User: What surface of the target does this antibody cover, and what are the starting sequences?

Model: It covers a mostly helical patch, with adjoining loops, that mixes charged and hydrophobic side chains. The target is a T6SS transcription factor RovC-like DNA binding domain-containing protein from Alphaproteobacteria, possibly just one domain of it. All structures and binding outcomes here are computed, not measured.

User: The target is: MTAQQRRRLKNMLRAVDGRMNHADYREIAEVIFGVERVAAEPWKTSALRDAVLDLVKDGFAMINGGYRKLLRHRRRN

The starting antibody Fv is: VH: EVKLEESGGGLVQPGGSMKLSCAASGFTLGNYPMNWVRQSPEKGLEWVAEIKSKYVNYAIYYAESVKERFTILRDDSKSSVYLQMNSLRAEDTGIYYCSRGGIDLKNFRPIGMGVWGAGTTVTVSS VL: DIQMTQSPTSLSASVGETVTITCRTSENVYDELTWYQQKQGKSPQVLVYNAKYLMDGVPSRFSGSGSGTQYSLKINSLQPEDFGTYYCQHSFDTPYTFGGGTKLEIK

Folding the sequences together gives this model.
Amino acid sequence: MTAQQRRRLKNMLRAVDGRMNHADYREIAEVIFGVERVAAEPWKTSALRDAVLDLVKDGFAMINGGYRKLLRHRRRN
Amino acid sequence: EVKLEESGGGLVQPGGSMKLSCAASGFTLGNYPMNWVRQSPEKGLEWVAEIKSKYVNYAIYYAESVKERFTILRDDSKSSVYLQMNSLRAEDTGIYYCSRGGIDLKNFRPIGMGVWGAGTTVTVSS
Amino acid sequence: DIQMTQSPTSLSASVGETVTITCRTSENVYDELTWYQQKQGKSPQVLVYNAKYLMDGVPSRFSGSGSGTQYSLKINSLQPEDFGTYYCQHSFDTPYTFGGGTKLEIK
Repeated sequence: MTAQQRRRLKNMLRAVDGRMNHADYREIAEVIFGVERVAAEPWKTSALRDAVLDLVKDGFAMINGGYRKLLRHRRRN
Repeated sequence: EVKLEESGGGLVQPGGSMKLSCAASGFTLGNYPMNWVRQSPEKGLEWVAEIKSKYVNYAIYYAESVKERFTILRDDSKSSVYLQMNSLRAEDTGIYYCSRGGIDLKNFRPIGMGVWGAGTTVTVSS
Repeated sequence: DIQMTQSPTSLSASVGETVTITCRTSENVYDELTWYQQKQGKSPQVLVYNAKYLMDGVPSRFSGSGSGTQYSLKINSLQPEDFGTYYCQHSFDTPYTFGGGTKLEIK
């Protein structure tokens, strides 16, 4: 796993943790990218907003994929 | 049972101060964003303030109309949220609700304000 | 601030009818839109969240739809307990503004 892949995995887990603790997308972006960088552009059209939406989506998909894999293994036994 | 119960409302003169309390039970308060919302016949429902969950170090947001006059507070050890209101104006009159924000943990979708108290009435009058 | 325009302001309907209430937003709220019901003398309660998801315990005759800047609440086969006031609210960004409400009255 590359350094860039590890960074993305870390950010996906931070995004999932934020949603599990009822954070909105802007707050997740501030935790991941920093308050200054998020404030540097309008939130509604920010590329950082799009990045967080993708991190949340991919993070939960990864968790759901792992859960379904575990369910398949349990049924074989 | 998840419950919110507001208290501390009443009659106050313009320029006066008042502190509202919201007692929470049935959930871990620090995990949730908490809000104050007020209602009047003239303005309908109006969001007033929010204090966020622990994930963002309890970040605070205010409606522009109350900024620098109102202070939202939480005390997780007492399972309570407060609204300190200073420099009160006639337009602050209304029913004040405490509400819990957050997401549905089954589908991770935002609920808006999923839990409301019964409200406490604030009347600002000469 | 995101403006919330709710229509109609009031509506008279009979038990058994189907009604639709609309909420227009001045900007995209990305489906972070909630419908509340408020009965007289009570606090609001969530009916539909994230535009189309029913809160647990809400009857299936309620449904939400829409996206972007236009959202609707539909109530099929009205029951006596459905009369009251309905509000939309976005939770996309602060301030979390509400619609002006729709009072649903018995005809």

How are residues labelled?

Model: H: and L: mark the antibody's heavy and light chains, and target residues have no prefix. Numbering is sequential along each chain. Every step is made from, and compared with, the baseline, the best design so far.

User: What happens with histidine in place of H:Lys52?

Model: Computed binding goes down. This CDR-H2 lysine forms a salt bridge with Glu27, and the variant has no reliable pose. Histidine is shorter and mostly uncharged, so it probably cannot replace that pairing.

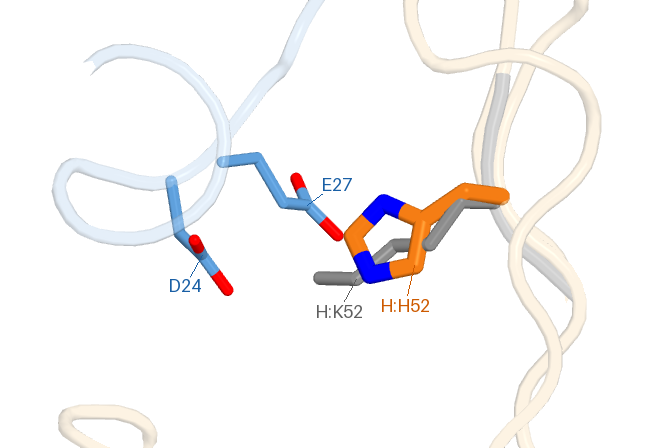
Histidine in place of H:Lys52, overlaid on the earlier pose near Asp24 and Glu27, with the old side chain gray, the new one orange and target residues blue. Dashes in these pictures mark polar contacts in a single prediction; some don't hold up in repeat predictions, and the text doesn't count them.

User: And histidine in place of H:Asn31?

Model: Predicted binding is essentially unchanged. In CDR-H1, the asparagine grazes Asn21, and histidine grazes both Asn21 and His22. Neither side chain seems to contribute much.

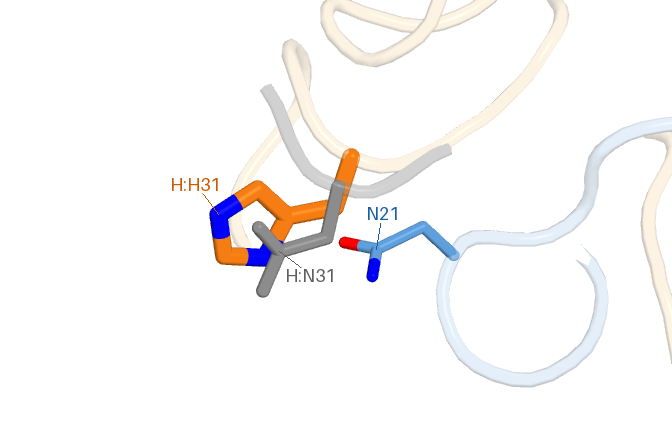
Histidine in place of H:Asn31, near Asn21.

User: What about isoleucine in place of H:Pro33, with phenylalanine in place of L:Asp93?

Model: The pair comes out behind in the prediction. In the baseline, the CDR-H1 proline rests against His22 and the CDR-L3 aspartate brushes Trp43. The variant cannot be placed with confidence. Both replacements add bulk, but their effects cannot be separated.

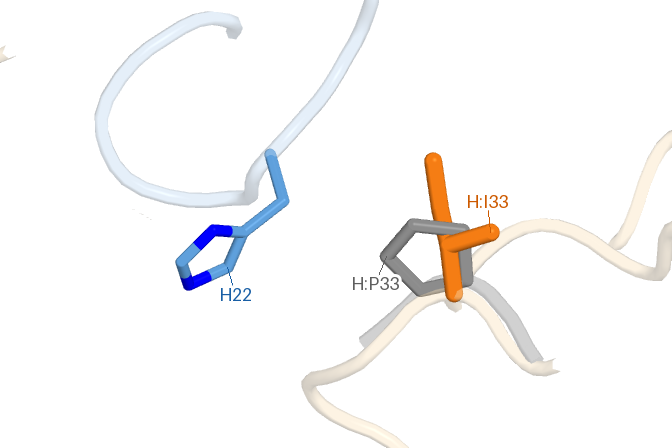
Isoleucine in place of H:Pro33, overlaid on the earlier pose beside His22.

User: How does histidine in place of H:Val56 fare?

Model: It is about level by the score. The CDR-H2 valine has no consistent target contact, whereas histidine lies against Glu27 and Glu30 and hydrogen-bonds to the latter. The added contacts bring no clear gain, so valine stays.

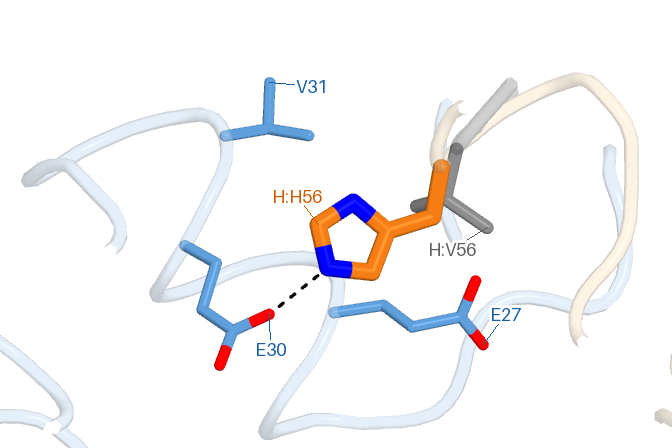
Histidine in place of H:Val56, near Glu27, Glu30 and Val31.

User: And methionine in place of L:Phe92?

Model: Computed binding hardly moves. The CDR-L3 ring lies against Arg49, which methionine only skims, so that packing appears dispensable.

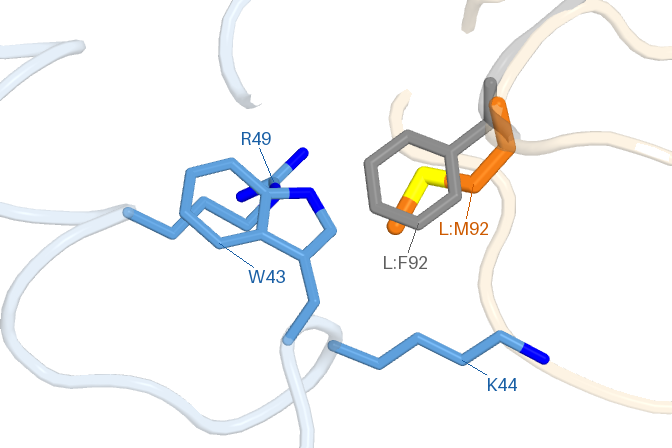
Methionine in place of L:Phe92, near Trp43, Lys44 and Arg49.

User: What does methionine in place of H:Leu105 do?

Model: It leaves predicted binding much the same. Neither side chain at this CDR-H3 position keeps a contact with the target.

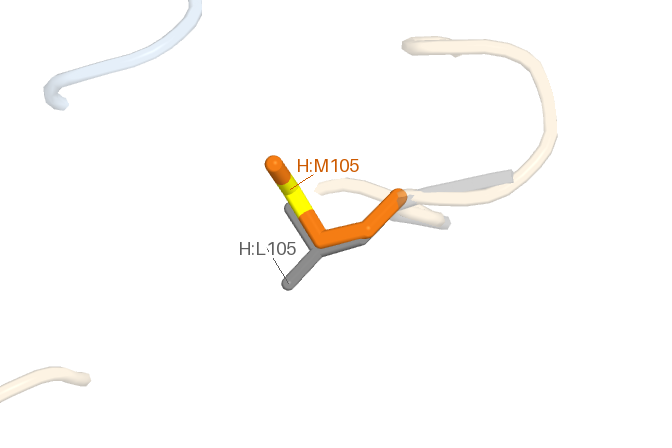
Methionine in place of H:Leu105, with the old binder overlaid on the new pose and no target residue close enough to draw.

User: What about proline in place of H:Tyr55?

Model: Computed binding goes up sharply, and this becomes the baseline. Proline packs against Asn21, as tyrosine does. Elsewhere, the H:Asn31 backbone gains a hydrogen bond to His22, and L:Glu32 settles against Tyr25. A compact, rigid residue in CDR-H2 may let both chains seat better.

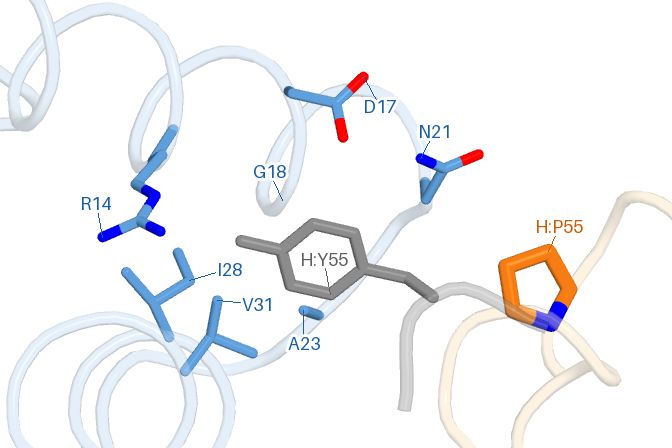
Proline in place of H:Tyr55, with target residues including Asp17, Gly18, Asn21 and Ala23.

User: And valine in place of H:Ile103?

Model: Predicted binding is reduced. Valine preserves this CDR-H3 residue's packing against Arg19 and His22 and its backbone hydrogen bond to His22. However, H:Asn31 and H:Lys52 lose their hydrogen bonds to His22, and H:Val56 loses contact with Asn21. The cost seems to arise in the neighboring loops.

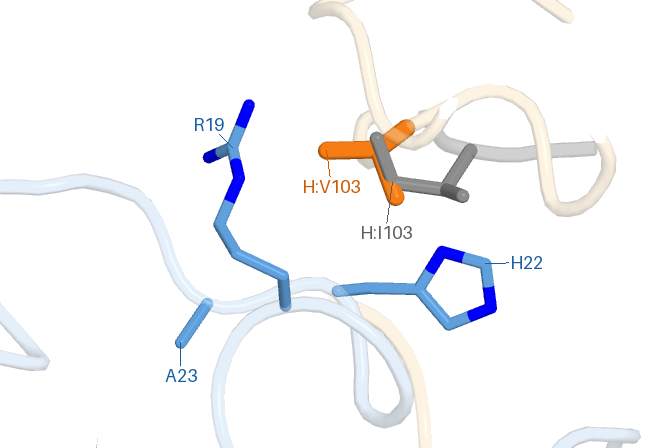
Valine in place of H:Ile103, near Arg19, His22 and Ala23.

User: How about glutamate in place of L:Asp93?

Model: It is superior by the score and joins the baseline. Aspartate only brushes Trp43 and Arg49, while glutamate hydrogen-bonds to Trp43 and forms a salt bridge with Arg49. The extra methylene probably brings the same negative charge within reach.

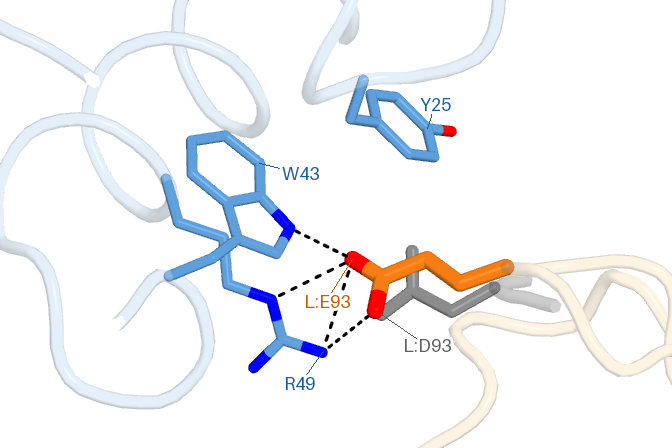
Glutamate in place of L:Asp93, near Tyr25, Trp43 and Arg49.

User: What happens with leucine in place of L:Phe92?

Model: Predicted binding holds roughly steady. Phenylalanine now touches Tyr25, Arg49 and Leu53, and leucine retains only Tyr25. The ring again looks optional, though it stays in the baseline.

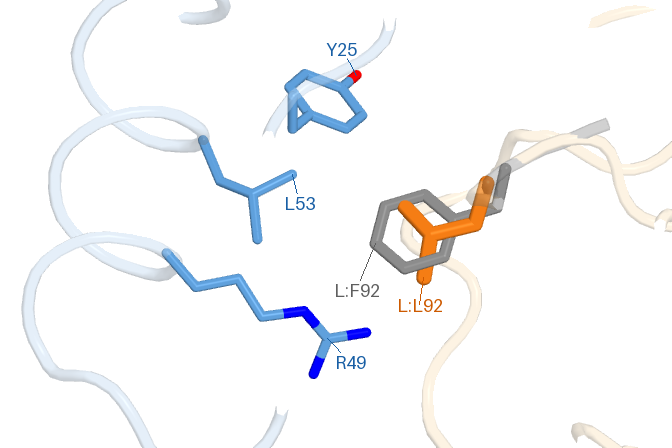
Leucine in place of L:Phe92, near Tyr25, Arg49 and Leu53.

User: And glutamate in place of H:Ile103?

Model: This mutation is predicted to weaken binding. Isoleucine's contacts with Arg19 and His22 give way to packing against Met20, and the backbone hydrogen bond to His22 passes to H:Gly102. A charge beside hydrophobic Met20 may be unfavorable.

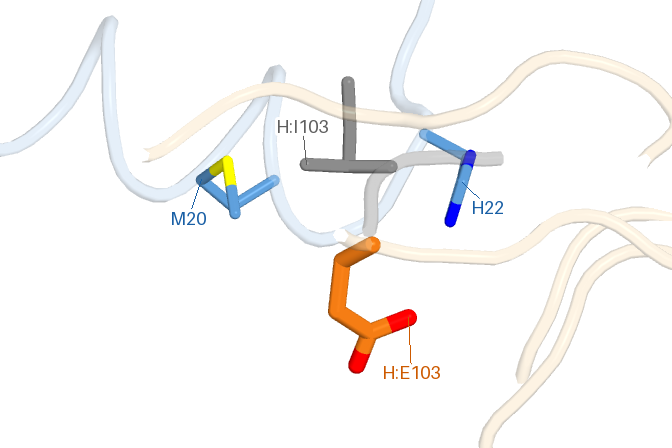
Glutamate in place of H:Ile103 near Met20 and His22, with the old binder overlaid on the new pose.

User: What about valine in place of H:Ile103 together with leucine in place of L:Phe92?

Model: The combination comes out ahead in the prediction, and both mutations enter the baseline. Valine trades isoleucine's Arg19 and His22 contacts for Met20, while H:Gly102 takes over the backbone hydrogen bond to His22. Leucine keeps only Tyr25. H:Phe108 gains packing against Val16 and H:Arg109 against Phe60, although H:Lys52 and H:Val56 lose theirs against Glu27.

Neither mutation helps in its separate step, so the smaller side chains may jointly let CDR-H3 settle onto the hydrophobic surface. Valine's separate step lacks L:Glu93, however, so that background could also matter.

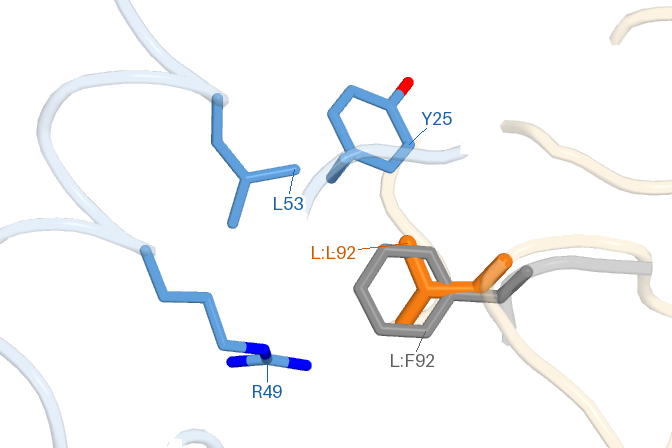
Leucine in place of L:Phe92, near Tyr25, Arg49 and Leu53.

User: How does glycine in place of H:Asn107 fare, with methionine in place of L:Glu93?

Model: Computed binding goes down steeply. Glycine gives up a faint CDR-H3 contact with Asn64. Methionine rests on Trp43 but cannot form the salt bridges that glutamate now makes with Lys44 and Arg49. The H:Tyr61 hydrogen bond to Glu27, the H:Gly102 bond to His22 and the H:Val103 contact with Met20 also disappear. Lost charge, a looser loop or both could be responsible.

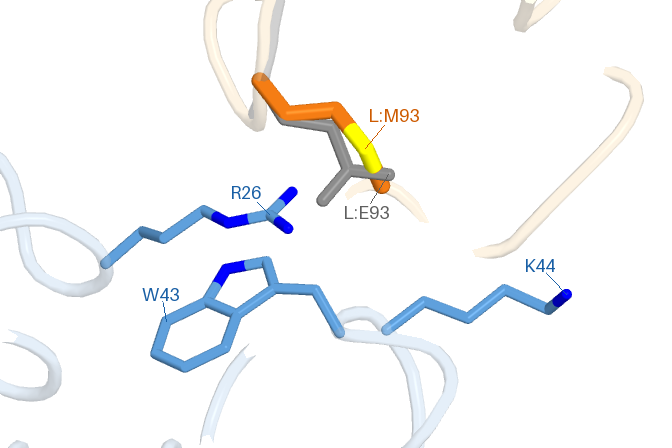
Methionine in place of L:Glu93 near Arg26, Trp43 and Lys44, with the old binder overlaid on the new pose.

User: And glycine in place of H:Phe108, with aspartate in place of L:Glu93?

Model: That design is inferior by the score. The CDR-H3 phenylalanine covers Val16, Met20, Phe60 and Ile63, whereas glycine offers only a backbone hydrogen bond to Arg19. Aspartate loses the salt bridges and just grazes Trp43. The pose shifts, moving H:Val103 from Met20 to Arg19 and H:Arg109 off Phe60. Uncovering the hydrophobic patch plausibly hurts, but this step does not isolate it.

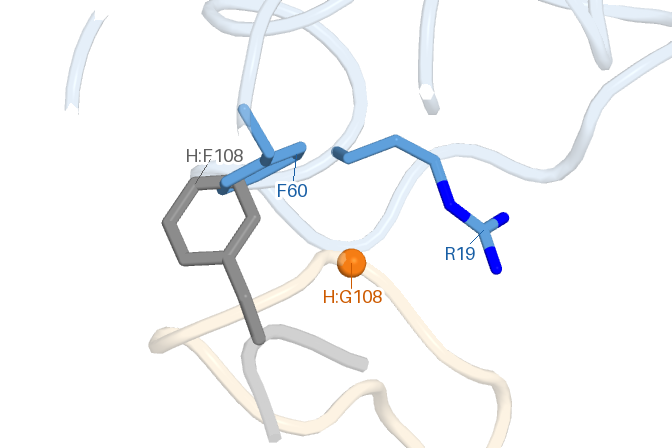
Glycine in place of H:Phe108 near Arg19 and Phe60, with the old binder overlaid on the new pose.

User: What about histidine in place of L:Tyr30, with aspartate in place of L:Glu93?

Model: There is little change in predicted binding, and the baseline stands. Histidine keeps the CDR-L1 contact with Leu53, while aspartate exchanges the Lys44 and Arg49 salt bridges for light touches on Trp43 and Arg49. Either histidine compensates or those bridges matter less in this background; the contacts do not say which.

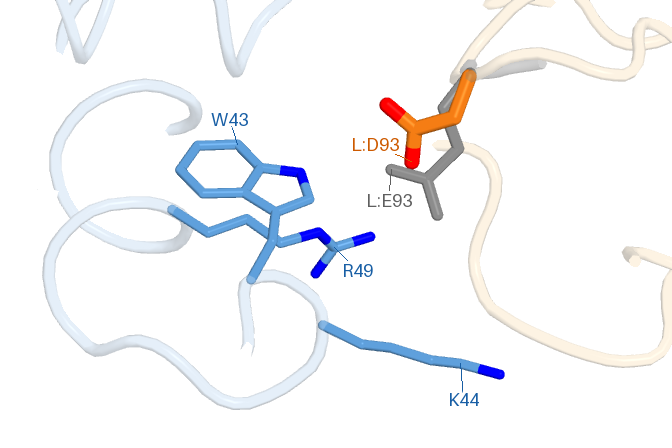
Aspartate in place of L:Glu93, near Trp43, Lys44 and Arg49.

User: What does leucine in place of H:Arg109 do?

Model: Predicted binding is greatly reduced. Leucine still packs against Phe60, but the H:Lys52 salt bridge with Glu27, the H:Gly102 bond to His22 and the H:Phe108 contact with Val16 vanish. New contacts from H:Val103 to His22 and L:Glu27 to Arg49 do not compensate. Arginine's length or charge, which suits an aromatic neighbor, may help position CDR-H3.

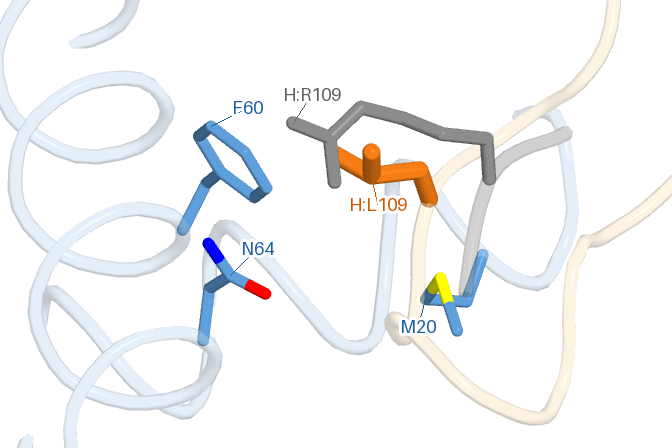
Leucine in place of H:Arg109, near Met20, Phe60 and Asn64.

User: And serine in place of H:Arg109, with arginine in place of L:Glu27?

Model: This pair falls far behind in the prediction. Serine only skims Phe60 and Asn64. In CDR-L1, the salt bridge with Lys44 is replaced by a positive charge close to Arg49, which is likely repulsive. Despite new contacts elsewhere, H:Lys52 loses its bridge to target Glu27, H:Phe108 leaves Val16 and H:Pro110 leaves Arg19. Either mutation could contribute.

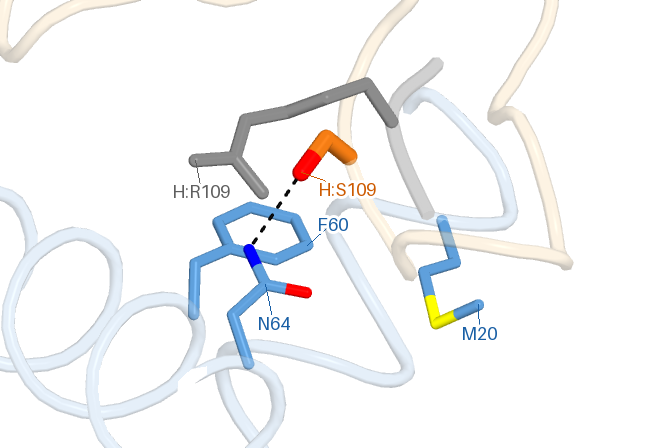
Serine in place of H:Arg109, near Met20, Phe60 and Asn64.

User: How about tryptophan in place of H:Phe108?

Model: Computed binding stays about the same. Tryptophan holds on to Met20 and Ile63 but loses Val16 and Phe60. The patch seems to tolerate a larger ring without rewarding it, so phenylalanine remains.

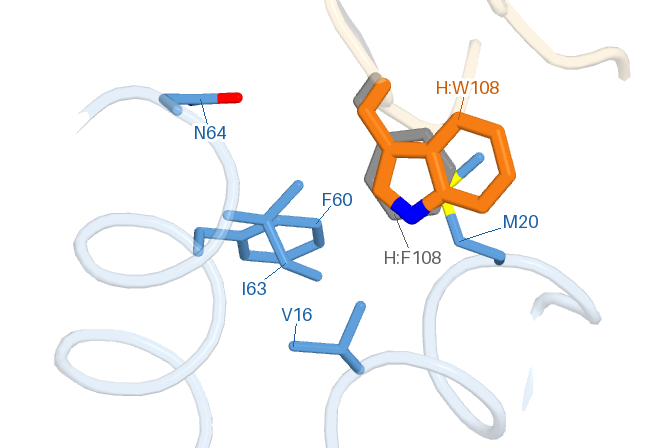
Tryptophan in place of H:Phe108, near Val16, Met20, Phe60, Ile63 and Asn64.

User: Which design is best overall?

Model: The one carrying H:Pro55, H:Val103, L:Leu92 and L:Glu93. Its predicted binding is far better than the starting design's, and its modelled interface is moderately confident.

Its sequence is: VH: EVKLEESGGGLVQPGGSMKLSCAASGFTLGNYPMNWVRQSPEKGLEWVAEIKSKPVNYAIYYAESVKERFTILRDDSKSSVYLQMNSLRAEDTGIYYCSRGGVDLKNFRPIGMGVWGAGTTVTVSS VL: DIQMTQSPTSLSASVGETVTITCRTSENVYDELTWYQQKQGKSPQVLVYNAKYLMDGVPSRFSGSGSGTQYSLKINSLQPEDFGTYYCQHSLETPYTFGGGTKLEIK

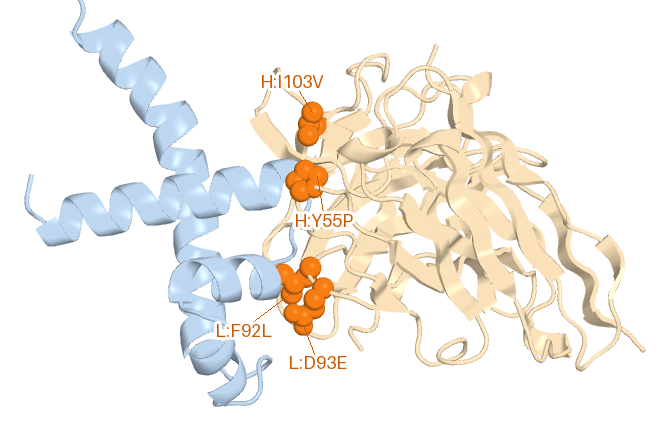
The whole final complex, with the target pale blue, the binder pale orange and side chains that differ from the start as orange spheres.

User: So what does this target want from a binder?

Model: The predictions favor hydrophobic cover over Val16, Met20, Phe60 and Ile63, with an aromatic ring at H:108 and arginine at H:109 against Phe60. Valine at H:103 suits Met20, but is favored only alongside L:Leu92, which rests on Tyr25.

Around Asn21 and His22, they favor compact proline at H:55, with H:Pro33 and the H:Gly102 backbone meeting His22.

Elsewhere they favor complementary charges: H:Lys52 facing target Glu27, L:Glu32 facing Arg19, and L:Glu27 and L:Glu93 facing the basic patch of Lys44 and Arg49. Glutamate's edge over aspartate at L:93 may depend on the background.

They argue against replacing H:Lys52 or H:Arg109, or putting an acid at H:103. Less certainly, since the evidence comes from paired mutations, they argue against removing the H:108 ring, making L:93 hydrophobic or placing a positive charge near Arg49.